# Reading a nanobody interface with ribosome-binding factor A

The target is ribosome-binding factor A from Bacteroidota: MYTKRQNKVSRMLQKEMALIFQSSGLSIRKEIMITVSLVRVSPDLSIAKVYLSIFAVGLEPLSSAAMEIKETALKEVNRHTIELRKKLAARVRNQLKAVPQIKFFLDDSIDYDENIENLINLK

The starting nanobody, numbered sequentially rather than by an antibody scheme, is: EVQLLESGGGEVQPGGSLRLSCAASGFTLGFYMMSWYRQAPGKQREWVSTIGIGGFTVYAESVKGRFTISRDNAKNTLYLQMSSLRAEDTAVYYCAKVRRSPGSPPTPQVSWGQGTLVTVKP

A model of the two together, with the target as the first chain:
């Protein structure tokens, strides 16, 4: 399904985005943890979907309170997409000629993309 | 069909340890958030711990530092290592597959196992 190039770029971007989040105020707050679960790049490497795990420390992940925190954190990340892409570009400039456009998602919404076999069987 | 089968429960002395297992079938465990819950007699079911798709773990405050959630994707099995057990930990422990239903607002969907009883002697 994915080329060797797509997988290599996806793994590199996953690692580099995780490092960016570790150094940002978005990930370091003690009450919220943001990590990168998965990155998928498009076949032409023009778009990268970045799936985030967002947890409120000590809260059940899908409780009403945790879901509100999760959605608010995702909105905050999306407001910083341009800044985050610039940081990514600086980190990978020697490895990629062009940095993909970045889109952020919650990892509990990836069942569509990650369940391609189920998608293929839908009619 | 999604099936979750818990095992490893039993009786233990205070301060003791147990390792619970949850064998999953009908789905690939590593693609979902997986959780442990517990229900003591006469009490509501309470959340214990969750492991996320990326492997990040979170714990209820009452078990933090004593319990460890983990999984083995090759065996399609979820684990809960419990140590420093207390009488208050006595409960039926449930493995749970947890996802958000599609929609606005999204709602949680939980698939439950049958449970395994843990008894910590008083």

Every structure and binding outcome here is a computed prediction, and none has been measured in the laboratory.

## 1. Ile53 to Lys

What happens if Ile53, in the binder's CDR2 loop, becomes Lys? The mutant is predicted to bind more weakly, so the starting design remains the current lead. Ile53 rests against the target's Asp107, whose negative charge might seem a natural partner for lysine, yet the mutant has no reliable bound position. Compact packing may matter more here than an opposite charge on a long, flexible chain.

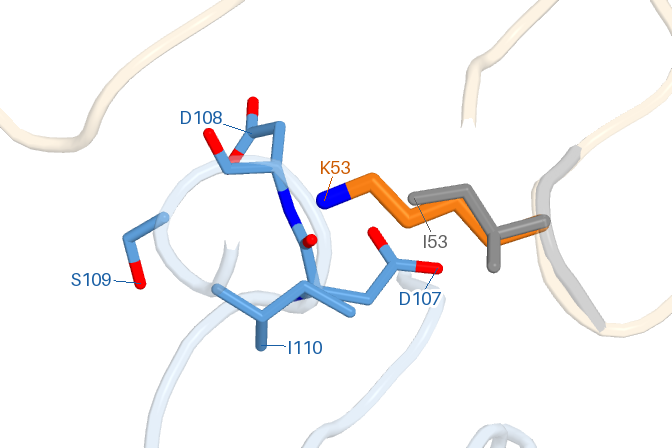
Ile53 (gray) to Lys (orange), with the mutant laid onto the earlier design's pose and target Asp107, Asp108, Ser109 and Ile110 in blue. Throughout, dashed lines are the polar contacts of just the one model drawn; some don't hold up in repeat predictions, and the text doesn't count them.

## 2. Arg100 to Leu

How does the binder respond to Arg100 to Leu, in CDR3? The modelled interface deteriorates. Arg100 lies against target Leu62 and Asp108 and forms salt bridges with target Glu71 and Asp108. Leucine offers hydrocarbon but no charge for these acids, which may be why the mutant cannot be placed with confidence.

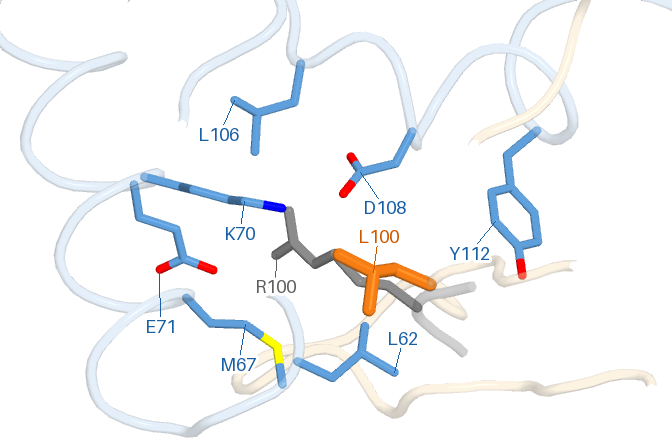
Arg100 to Leu, with target residues including Leu62, Glu71 and Asp108.

## 3. Val98 to Ile

What does one extra carbon do, as Val98 in the binder's CDR3 becomes Ile? In this sequence it is predicted to weaken binding. Val98 touches target Leu62, whereas the mutant's placement on the target is uncertain. The contacts do not explain why so conservative a change has this effect.

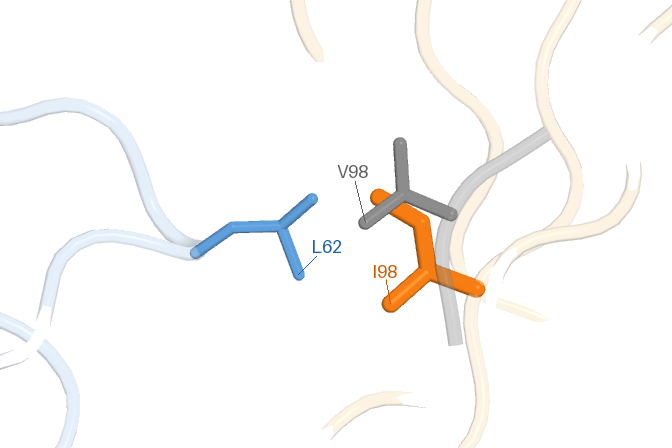
Val98 to Ile, beside target Leu62.

## 4. Tyr32 to Leu, Thr50 to Ile and Gly52 to Lys

What if the binder takes Tyr32 to Leu in CDR1 along with Thr50 to Ile and Gly52 to Lys in CDR2? The combination is expected to hurt. In the current lead, Tyr32 has no lasting partner, Thr50 meets target Pro61, and Gly52 grazes target Phe55. The mutant yields no dependable complex. A lysine could be hard to fit where there was no side chain, but the mutations cannot be judged separately here.

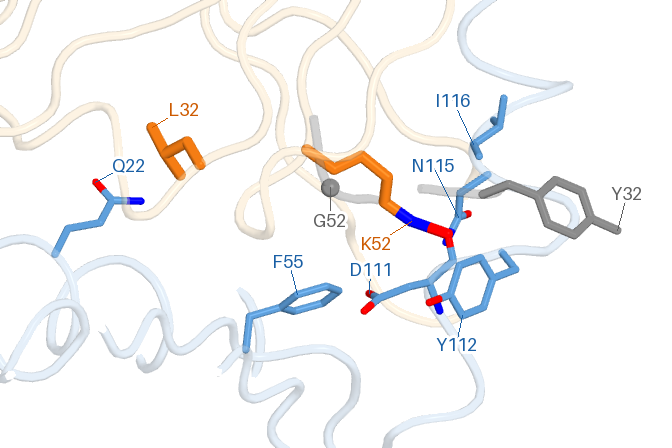
Gly52 to Lys and Tyr32 to Leu, with target residues including Phe55, Tyr112, Asn115 and Ile116.

## 5. Tyr32 to Leu

And what does Tyr32 to Leu do alone? Predicted binding is about the same, and the mutation is not kept. Neither side chain engages the target consistently. The previous loss therefore probably involves the mutations at binder positions 50 or 52, alone or in combination.

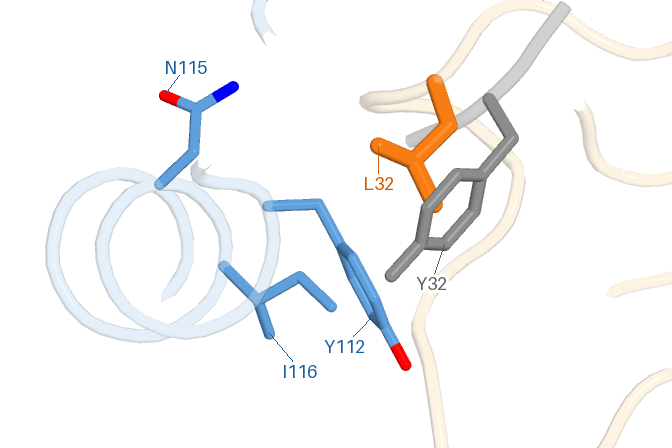
Tyr32 to Leu, with target Tyr112, Asn115 and Ile116.

## 6. Val98 to Trp

How does an aromatic ring fare, with the binder's Val98 changed to Trp? This mutant is predicted to bind more weakly. Valine's contact with target Leu62 gives way to a complex with no trustworthy arrangement. Tryptophan is hydrophobic too, but its broad, rigid rings may not fit the space.

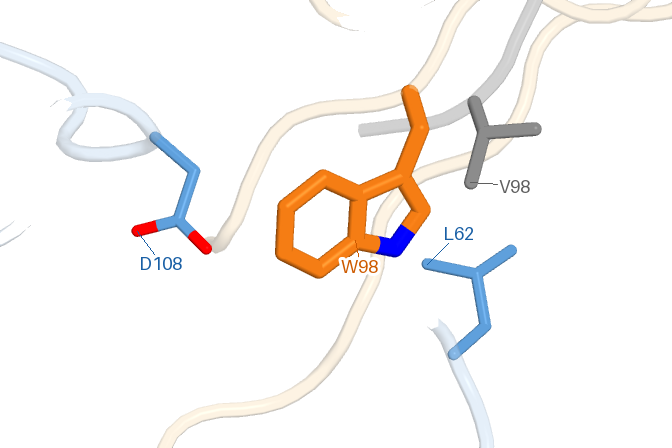
Val98 to Trp, with target Leu62 and Asp108.

## 7. Arg100 to Tyr

What follows when the binder's Arg100 becomes Tyr? The mutation is predicted to weaken binding, leaving the starting design as the current lead. Tyrosine can donate a hydrogen bond, but it cannot reproduce arginine's salt bridges to target Glu71 and Asp108, and no convincing bound structure emerges. As with leucine, the missing charge is a plausible cause.

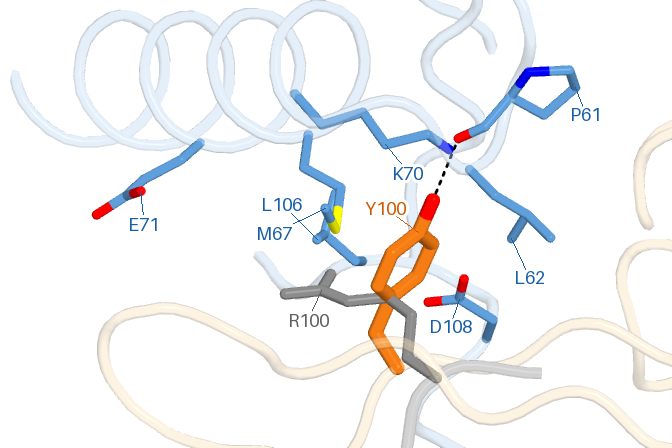
Arg100 to Tyr, with target residues including Leu62, Met67, Glu71 and Asp108.

## 8. Phe31 to His, Ser104 to Gly and Pro108 to Tyr

What comes of Phe31 to His in the binder's CDR1, together with Ser104 to Gly and Pro108 to Tyr in CDR3? The mutant is predicted to bind far more tightly, and it becomes the current lead with all three mutations.

Binder Pro108 touched only target Leu62. Tyr108 keeps that contact, extends to target Met67 and Asp108, and hydrogen-bonds to the aspartate. A ring tipped with a hydroxyl suits this mix of greasy and acidic neighbours. His31 settles against target Tyr112, where Phe31 had no steady partner, and binder position 104 remains uninvolved. Meanwhile, binder Arg100 gives up target Leu62 and its salt bridge to Glu71. This mutant alone cannot tell us which mutation earns the gain.

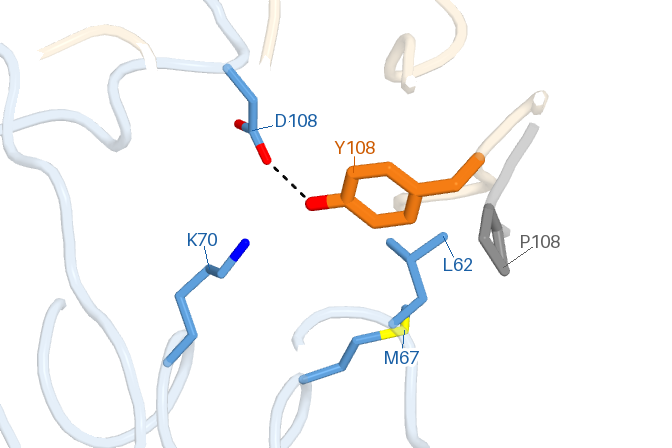
Pro108 to Tyr, with target Leu62, Met67, Lys70 and Asp108.

## 9. Val98 to Ile

What does Val98 to Ile do in this new current lead? Here the modelled interface improves, and Ile98 is carried forward. Like valine, it leans on target Leu62, while the binder's Met33 loses contact with that residue.

The same mutation was expected to hurt in the starting design, so its effect depends on the surrounding sequence. Perhaps binder Tyr108, which also meets Leu62, arranges CDR3 so that a somewhat larger aliphatic group fits.

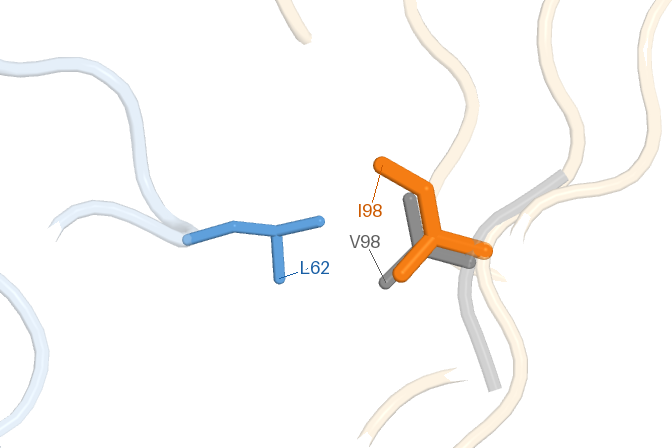
Val98 to Ile, next to target Leu62.

## 10. Thr50 to Val

Does it matter if a hydroxyl becomes a methyl, as in Thr50 to Val in the binder's CDR2? The mutation is expected to hurt, and Thr50 stays. Valine retains the contact with target Pro61 and adds Phe55, while binder Phe56 picks up target Thr35, so these contacts do not explain the loss. Threonine's polarity may be useful, although it shows no hydrogen bond to the target.

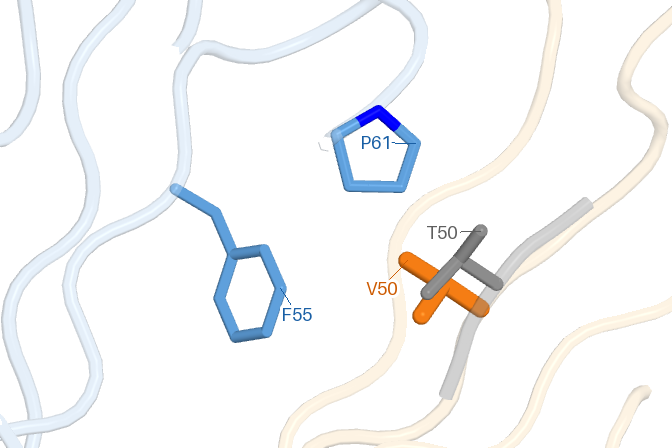
Thr50 to Val, with target Phe55 and Pro61.

## 11. Val110 to Leu

What is the effect of lengthening Val110 to Leu, late in the binder's CDR3? Predicted binding hardly moves, and the current lead stands. Valine only brushes target Leu62, while leucine makes fuller contact. With binder Ile98 and Tyr108 already against that residue, further coverage may add little.

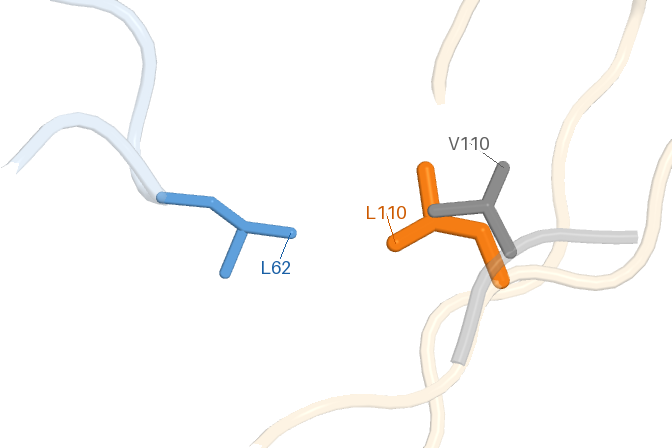
Val110 to Leu, beside target Leu62.

## 12. Tyr59 to Asp

What about trading a ring for an acid, with Tyr59 to Asp in the binder's CDR2? The modelled interface is about as good as before, and the mutation is not adopted. Either residue merely skims target Gly58, suggesting that this position is too peripheral for the change in chemistry to matter much.

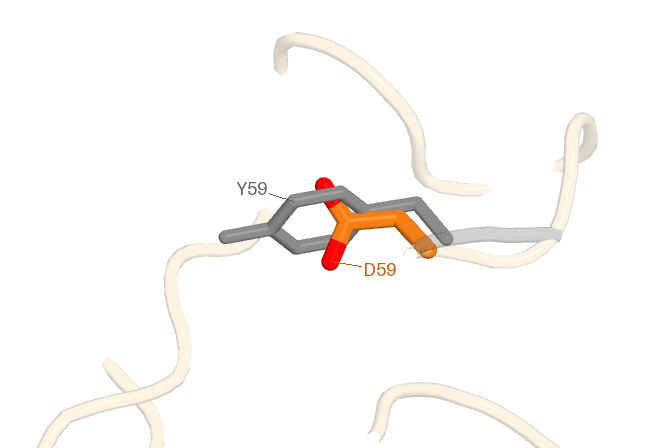
Tyr59 to Asp, with no target residue near enough to be drawn.

## 13. His31 to Tyr, Ile98 to Leu and Arg99 to Tyr

How does the binder fare with His31 to Tyr, Ile98 to Leu and Arg99 to Tyr together? It is predicted to bind far more weakly. Residue 31 leaves target Tyr112 for Ile116, Glu117 and Ile120, and binder Pro102 gains a contact with target Asp111. Leu98 still meets target Leu62, and binder position 99 has no consistent partner before or after. The relocated CDR1 contact or a reshaped CDR3 could be responsible, but neither is isolated.

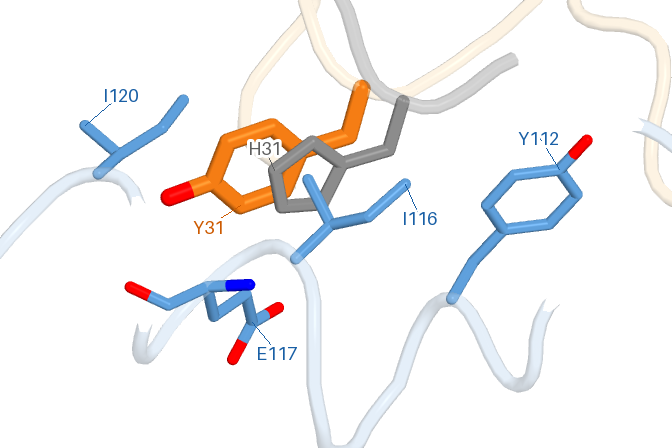
His31 to Tyr, with target Tyr112, Ile116, Glu117 and Ile120.

## 14. His31 to Val, Phe56 to Val and Arg100 to Asn

What if each binder CDR receives a smaller residue, through His31 to Val, Phe56 to Val and Arg100 to Asn? The modelled interface deteriorates, and the nanobody shifts on the target. Val31 meets target Ile116 instead of Tyr112. Val56 keeps phenylalanine's contacts with target Met33 and Phe55 and adds Thr35. Asn100 still touches target Asp108 and gains a backbone hydrogen bond to Tyr112, but the salt bridge is gone. That loss fits the other Arg100 replacements, though the accompanying mutations may also contribute.

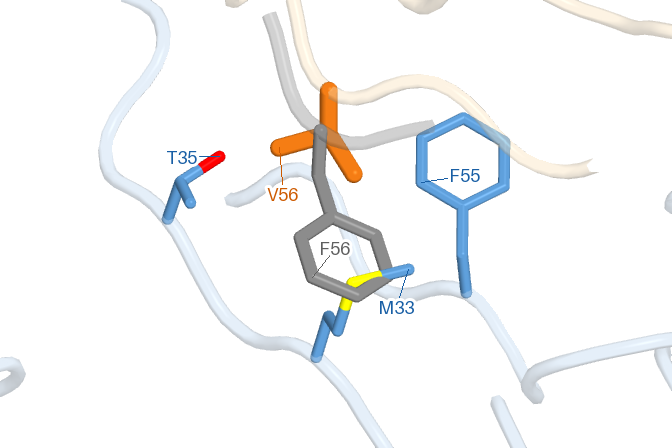
Phe56 to Val, with target Met33, Thr35 and Phe55.

## 15. Ile98 to Arg

What does a positive charge do when the binder's Ile98 becomes Arg? It is predicted to weaken binding greatly. Isoleucine gives target Leu62 a nonpolar partner, whereas the arginine mutant cannot be docked reliably. A long, charged side chain is probably costly to bury against leucine.

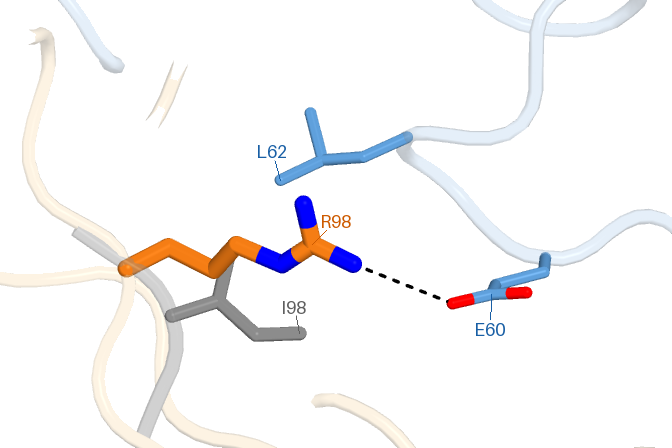
Ile98 to Arg, with target Glu60 and Leu62.

## 16. His31 to Tyr, Gly52 to His and Phe56 to Ile

Where do His31 to Tyr, Gly52 to His and Phe56 to Ile take the binder? Together they are expected to hurt badly, and the current lead is unchanged. Residue 31 loses target Tyr112 and only grazes Asp111. His52 presses on target Phe55, which glycine scarcely reached, and residue 56 keeps Phe55 while exchanging target Met33 for Thr35.

The nanobody also moves, its Arg100 gaining target Ser109 and its own Met33 losing target Phe55. Added bulk at position 52 might displace it, but any of the mutations could share the blame.

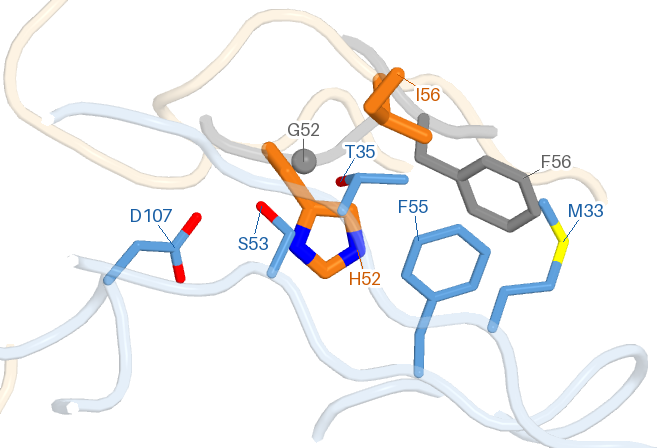
Phe56 to Ile and Gly52 to His, with target Met33, Thr35, Ser53, Phe55 and Asp107.

## 17. Tyr108 to Pro

What happens when the binder's Tyr108 returns to Pro? The modelled interface deteriorates sharply, so tyrosine stays. Proline still reaches target Leu62 and Met67, but loses both the packing and the hydrogen bond with target Asp108. This single mutation isolates the value of Tyr108 in the current lead and suggests that it supplied much of the gain in mutant 8.

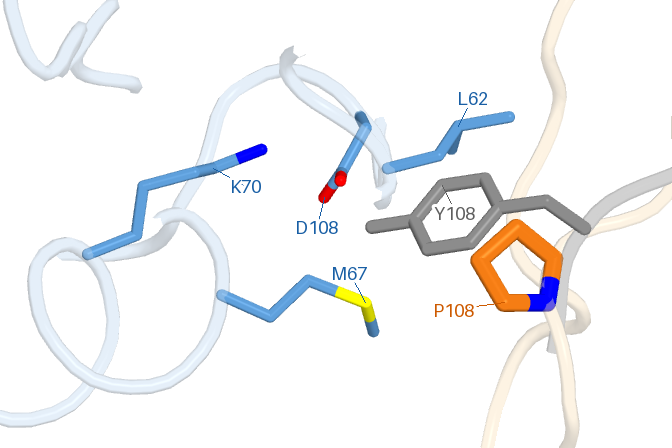
Tyr108 to Pro, with target Leu62, Met67, Lys70 and Asp108.

## 18. Phe56 to Ile

How does the binder's Phe56 to Ile behave on its own? The mutant is predicted to bind more tightly and becomes the current lead. Phenylalanine touched target Met33 and Phe55, and isoleucine holds these while adding Ile34, Thr35 and Ser53. Its branched shape may nestle against the target's strands better than a flat ring does. The loss in mutant 16 thus probably arose from the other mutations or from the combination.

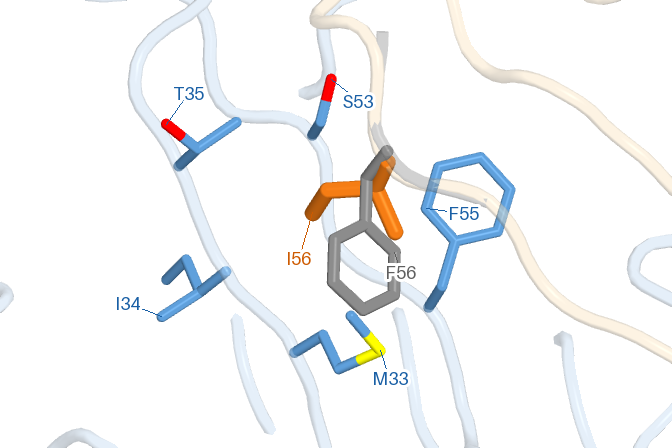
Phe56 to Ile, with target Met33, Ile34, Thr35, Ser53 and Phe55.

## What does this target want from a binder?

The best design overall is mutant 18, which is predicted to bind far more tightly than the start and has a confidently modelled interface. It carries Phe31 to His, Phe56 to Ile, Val98 to Ile, Ser104 to Gly and Pro108 to Tyr.

Its sequence is: EVQLLESGGGEVQPGGSLRLSCAASGFTLGHYMMSWYRQAPGKQREWVSTIGIGGITVYAESVKGRFTISRDNAKNTLYLQMSSLRAEDTAVYYCAKIRRSPGGPPTYQVSWGQGTLVTVKP

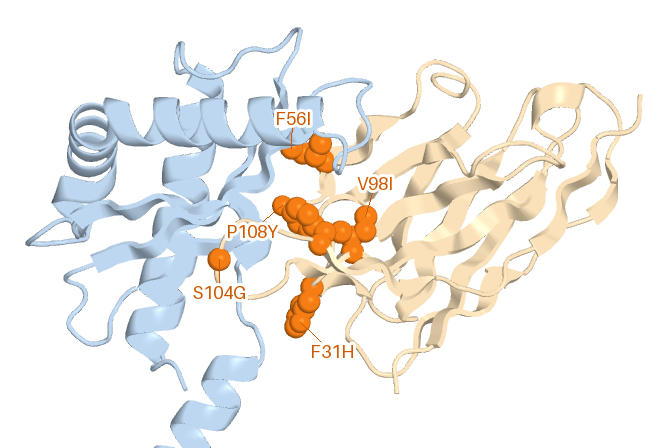
The whole final complex, with the target in pale blue, the binder in pale orange and the side chains that differ from the start as orange spheres.

The predictions favor a binder that surrounds the target loop from Gly58 to Leu62. In the binder's framework, Trp47 lies along this loop and Tyr37 hydrogen-bonds to target Glu60, though neither is varied here. Binder Met33 and Thr50 cover target Pro61, with threonine preferred over valine at 50.

In CDR3, they favor Tyr108 spanning the target's Leu62, Met67 and Asp108, and a positively charged Arg100 pairing with that same aspartate. Binder position 98 suits a modest aliphatic side chain, with isoleucine preferred only once the mutations of mutant 8 are present.

In CDR2, they favor branched Ile56 on the target's strands and Ile53 against target Asp107, while the backbone of binder Gly54 hydrogen-bonds to target Ser37 and Ser53. Keeping the binder's His31 and Gly52 also looks prudent, although that evidence comes only from combined mutations.

The predictions argue against removing the charge at binder position 100, placing lysine at 53, putting tryptophan or arginine at 98, or returning to proline at 108. The mutations at 32, 59 and 110 make little difference. Extra contact alone is a poor guide, since the favored side chains appear to match both the shape and the chemistry of their patch of the target.